User: The target is an LXG domain-containing protein from Paenibacillus. Its largely helical site mixes nonpolar side chains with acidic and basic ones, so how does a minibinder cover it without stranding charges away from water?

Target sequence: MEKSIDVIRKVLELSDTCQQAIEHIKSMLNEGAFDQTTSLMSDTFEGFYQLEKALPSLKKQLSDHNIESLVLQLKQSFEQVVSAYEQGRRGLVQERIQFNLQPTFHNLHGELESILRPYTLS

Starting binder: MSEEERRELIELLFDIFEILINILQYIIERIEREGPDDPEGRREYEEIKERYEEAKRIAIEFYEAFA

The predicted pose of the binder on its target:
């Protein structure tokens, strides 16, 4: 139980940190620093992977909620952004981040906060 | 919980610490390069630095406990 609370705290922190990274990527893209965003985007996608890997350990807390659908949507949004990067289509990268990736991550994070934060308050 | 489940949770925590530290470090280095230009940027910078140092401290404590 105590280790689950530690995992919960870090899942919430990682989720929030990934969102911050996405905002920095958006800013860098707006400044024309396209090539400089790739390593931070790669780390952010790895951060999502670690979130996805950790969620089964929180199944009891998450079992009555539609988290798996949001996780799938977010995974697909990351894959669409990566595809745009691979095509070198800078405007498409910006569009997919602004209108798909960021809102979808925001939705998942909001659900994780609503569901999991109460377990950390004591 | 079983010893195996406990070990798996600890491994998850270390994996999370690693990527969390990497992301925070990148953001810190970017902000330091560009400078925090406004009050909101300065607050973000100070918050992120505190989280980075805390994550490193906790990770070291875990390594020492399980080494």

Reply: That depends on both shape and charge. All structures and binding effects here are computed rather than measured, and may be mistaken. Each variant is built on and compared with the best design so far, called the reference.

User: What happens with L20V and E44D?

Reply: Binder Leu20 rests against target Glu13, Leu14 and Thr17, while binder Glu44 hydrogen-bonds to target His24. The modelled interface deteriorates sharply, and the binder can no longer be placed reliably. Both side chains shorten and may fall short of their partners, but their effects cannot be separated.

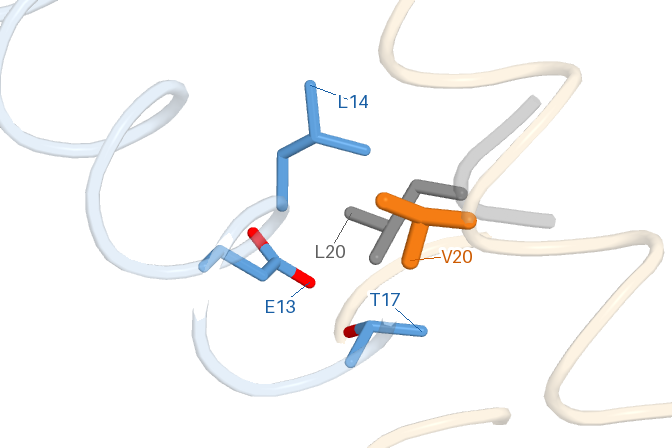
L20V is shown near target Glu13, Leu14 and Thr17, with the old side chain gray, the new one orange and target residues blue. Dashes in these pictures mark polar contacts in a single prediction; only those that persist from model to model count as bonds in the text.

User: How about Y26F with I31K?

Reply: Binder Tyr26 touches target Met28 and Leu40 and hydrogen-bonds to the Gln36 backbone; binder Ile31 leans on target His24. This variant ranks far worse. Phe26 keeps the packing without the hydrogen bond, Lys31 only grazes His24, and binder Ile27 loses target Gln20 and Ala21. Looser packing around His24 may contribute, though neither change is isolated.

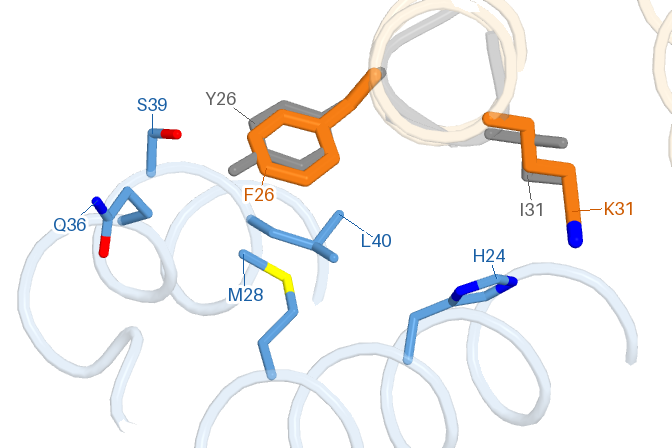
Y26F and I31K appear with target His24, Met28, Gln36 and Leu40.

User: And E47Q with R51S?

Reply: On the binder's second helix, Glu47 has no lasting target contact, whereas Arg51 forms salt bridges to target Glu13 and Asp16 and hydrogen bonds to Thr17 and Gln20. The pair is predicted to be severely damaging, with no dependable binding arrangement. Serine is too short to span that polar network, making R51S the likelier cause.

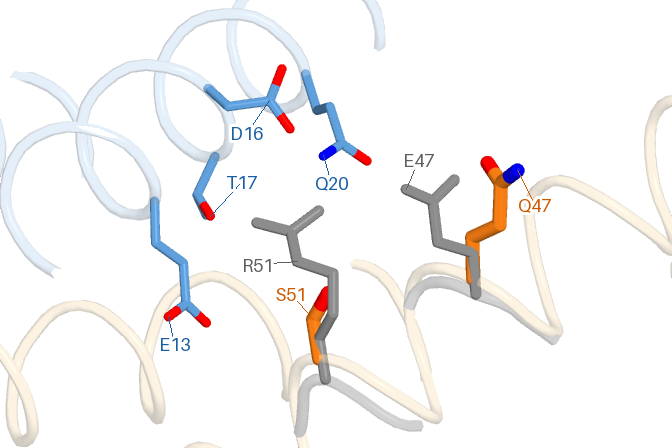
R51S and E47Q are shown with target Glu13, Asp16, Thr17 and Gln20.

User: What does I58E do?

Reply: Binder Ile58, also on the second helix, just brushes target Lys10. The modelled interface improves, and this variant becomes the reference. Glu58 forms a salt bridge with Lys10, which apparently outweighs its closeness to the negative charge of target Glu13.

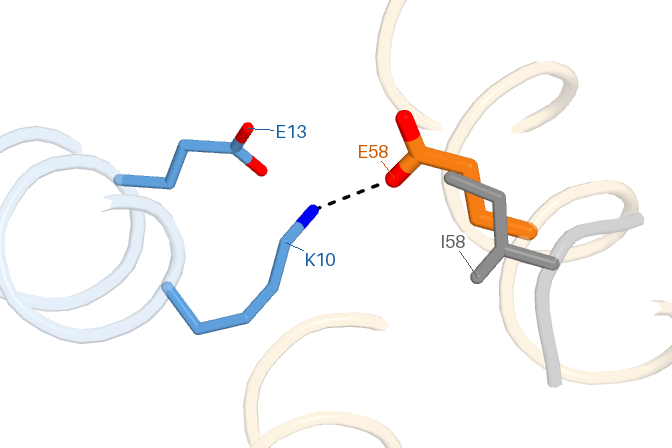
I58E is shown beside target Lys10 and Glu13.

User: What about D15T and N22E?

Reply: Binder Asp15 pairs with target Lys53, and binder Asn22 lies at the edge of contact with target Asp43. Together the changes are computed to be highly unfavorable, leaving the binder's position uncertain. Threonine cannot keep the salt bridge, and glutamate may repel Asp43; either could be responsible.

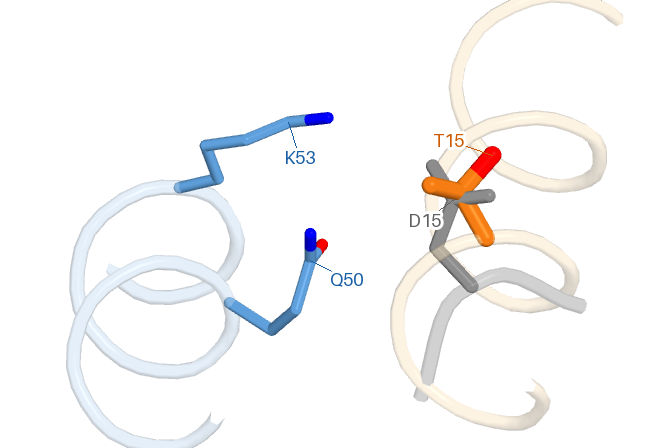
D15T, laid onto the earlier design's pose, appears with target Gln50 and Lys53.

User: How do L13E and I19F fare?

Reply: Binder Leu13 contacts target Asp6, Val7 and Lys10, while binder Ile19 nestles among target Leu14, Asp43, Glu46, Gly47 and Gln50. The modelled interaction gets weaker. The binder's new Glu13 gains a salt bridge to target Lys3 but sits near the like-charged Asp6, and Phe19 retains only Glu46 and Gln50. Repulsion and a poorly fitting ring are both plausible costs.

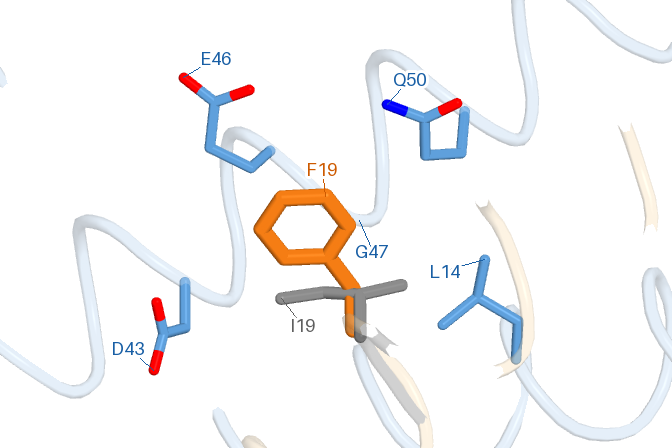
I19F is shown with target Leu14, Asp43, Glu46, Gly47 and Gln50.

User: What comes of E34R?

Reply: Binder Glu34 lies near another acid, target Glu31. The variant ranks about the same, so the reference stays. Arg34 does form a salt bridge with Glu31, but at the end of the helix, competition from water may leave that pairing worth little.

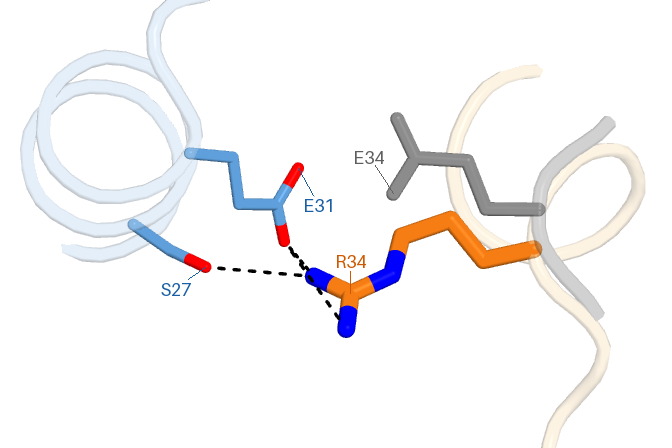
E34R appears beside target Ser27 and Glu31.

User: And I27V with R30N?

Reply: Binder Ile27 sits against target Gln20, Ala21 and His24. Binder Arg30 hydrogen-bonds to target His24 and Ser27, touches Met28 and pairs with Glu31. The modelled interface deteriorates greatly. Val27 contacts target Leu40 instead of its former partners, and Asn30 keeps only Met28. Lost reach probably matters, at either position or both.

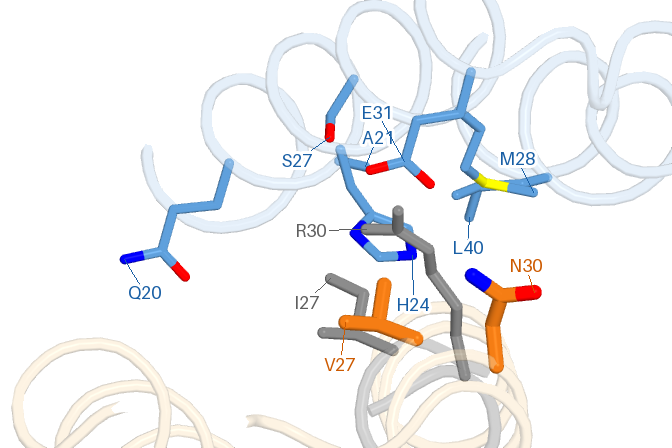
R30N and I27V are shown with target Gln20, Ala21, His24, Ser27, Met28, Glu31 and Leu40.

User: What about R33E?

Reply: Binder Arg33 makes no persistent contact with the target in this reference. The change is predicted to be damaging. Glu33 finds no partner either, while binder Tyr26 trades target Met28 for Ser39 and binder Arg30 loses its hydrogen bond to target His24. The effect may be indirect, since the position's own contacts do not explain it.

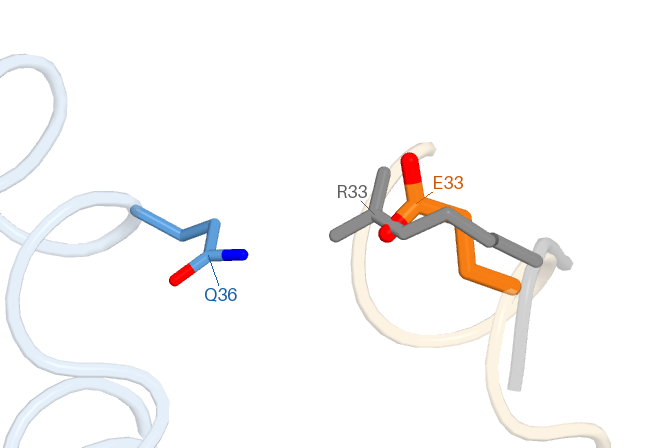
R33E is shown with target Gln36.

User: How does L13G compare?

Reply: Binder Leu13 covers target Asp6, Val7 and Lys10. With glycine, the modelled interaction gets much weaker. Those contacts vanish, and binder Tyr26, Ile27 and Arg30 also lose contacts farther along. Removing the side chain probably costs packing, and glycine may loosen this stretch of helix.

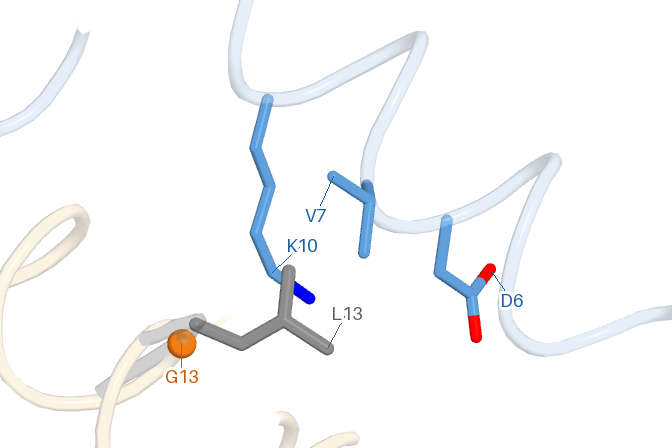
L13G appears with target Asp6, Val7 and Lys10.

User: What happens with I27L?

Reply: Binder Ile27 meets target Gln20, Ala21 and His24. Leucine is predicted to be tolerated, leaving the reference unchanged. It keeps Ala21 and His24 and adds target Leu40, while binder Ile48 picks up Gln20. A nonpolar side chain of equal size seems to serve comparably.

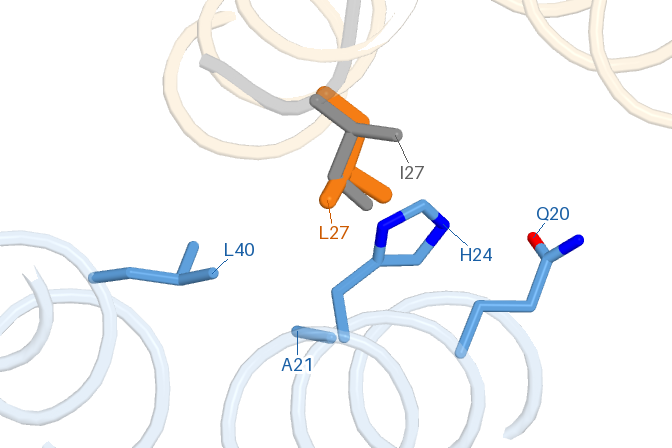
I27L is shown with target Gln20, Ala21, His24 and Leu40.

User: And I27F?

Reply: The starting point is again binder Ile27 against target Gln20, Ala21 and His24. This variant ranks much worse. Phe27 keeps those partners, but binder Ile31 loses His24 and binder Arg30 loses its hydrogen bond to target Ser27. The bulky, rigid ring may displace its neighbors.

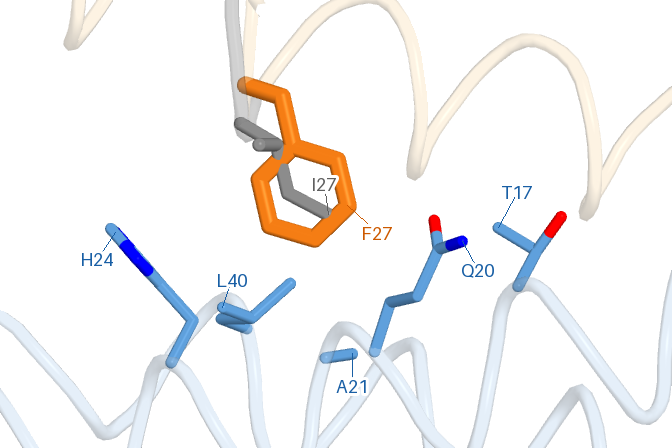
I27F appears among target Thr17, Gln20, Ala21, His24 and Leu40.

User: What do I16M and E34W do?

Reply: Binder Ile16 lies on target Lys10 and Leu14, and binder Glu34 is near target Glu31. The modelled interface holds about level, and neither change is kept. Met16 additionally reaches target Val7, Val11 and Ala54, while Trp34 has no stable partner. The wider contact may add little, or the changes may offset each other.

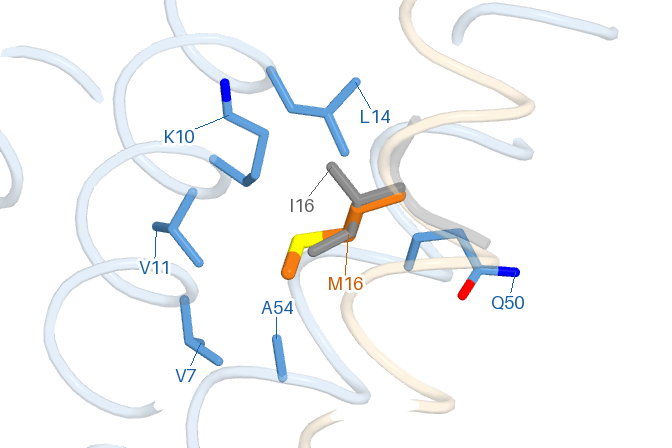
I16M is shown with target Val7, Lys10, Val11, Leu14 and Ala54.

User: How about E58N?

Reply: Binder Glu58 pairs with target Lys10, close to target Glu13. The change is computed to be unfavorable. Asn58 hardly reaches Lys10, much like the original isoleucine, which supports the inference that the salt bridge is what makes glutamate useful here.

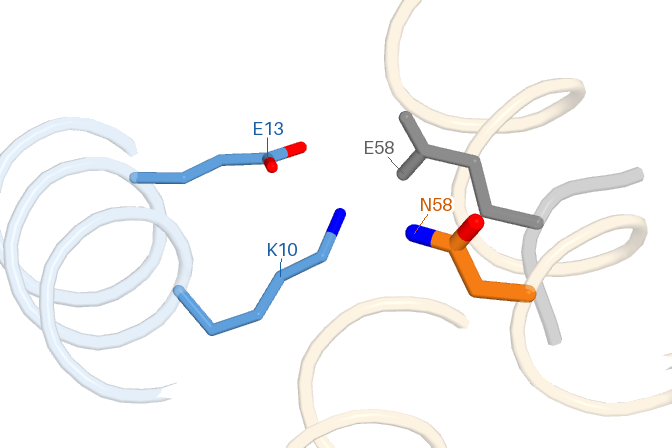
E58N appears beside target Lys10 and Glu13.

User: What about L13V with Y26G?

Reply: Binder Leu13 contacts target Asp6, Val7 and Lys10; binder Tyr26 contacts target Met28, Leu40 and the Gln36 backbone. The pair is predicted to be advantageous and joins I58E in the reference. Val13 and Gly26 touch the target only lightly, but binder Leu9 and Ile10 now meet target Ile5, and binder Ile27 adds Leu40, although binder Arg30 loses its bond to target Ser27. Smaller side chains may let the helix settle differently. Neither change can be credited alone.

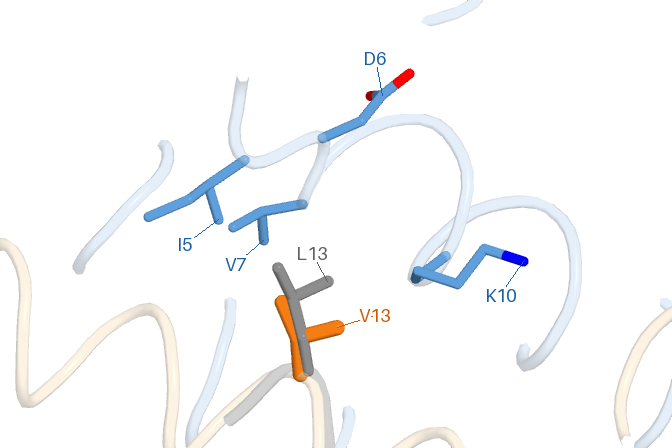
L13V is shown with target Ile5, Asp6, Val7 and Lys10.

User: How does I27M fare?

Reply: Binder Ile27 now touches target Gln20, Ala21, His24 and Leu40. The modelled interaction is essentially unchanged, and isoleucine stays. Met27 keeps the same partners, while binder Glu44 and Ile48 gain contact with Gln20. Flexible methionine can presumably adapt to a space that suits phenylalanine poorly.

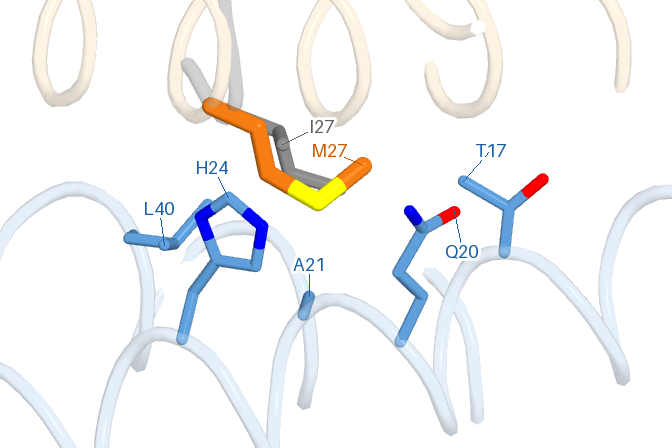
I27M appears with target Thr17, Gln20, Ala21, His24 and Leu40.

User: And L12E?

Reply: Binder Leu12 rests on target Lys53 and Ala54. The variant ranks worse. Glu12 hydrogen-bonds to target Ser57 rather than pairing with Lys53, and binder Leu9, Ile10 and Phe66 all lose target Ile5. The new bond apparently fails to repay the lost nonpolar packing.

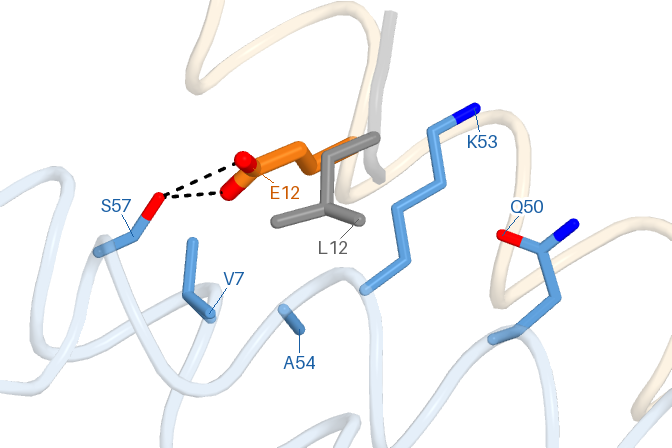
L12E is shown with target Lys53, Ala54 and Ser57.

User: Which design comes out best overall?

Reply: The one carrying I58E, L13V and Y26G. It ranks far better than the start, and its interface is predicted with confidence.

Final binder: MSEEERRELIELVFDIFEILINILQGIIERIEREGPDDPEGRREYEEIKERYEEAKREAIEFYEAFA

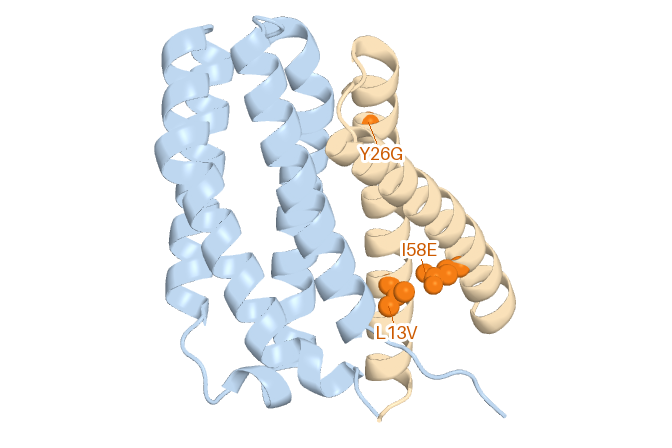
The whole final complex shows the target in pale blue and the binder in pale orange, with side chains that differ from the start as orange spheres.

User: What does this target want from a binder?

Reply: The predictions favor a nonpolar face on the binder's first helix. Leu12 covers target Lys53 and Ala54, while binder Ile16, Ile19, Leu20, Ile23 and Leu24 line the surface around target Leu14 and Thr17. Binder Leu9, Ile10 and Phe66 gather at target Ile5. Binder position 27 suits a medium nonpolar side chain: isoleucine, leucine or methionine. Valine at 13 and glycine at 26 are favored as a pair.

Around that face, the models favor complementary charges: binder Asp15 with target Lys53, binder Arg30 with target Glu31, binder Arg51 with target Asp16, and binder Glu58 with target Lys10. Only the Glu58 pairing is supported by isolated changes, and an extra salt bridge from position 34 brings no clear gain.

On the binder, the predictions argue against phenylalanine at 27, glycine at 13 and glutamate at 12 or 33. Paired changes also suggest caution about shortening Asp15, Leu20, Arg30, Glu44 or Arg51, enlarging Ile19, or putting a charge at 13 or 31.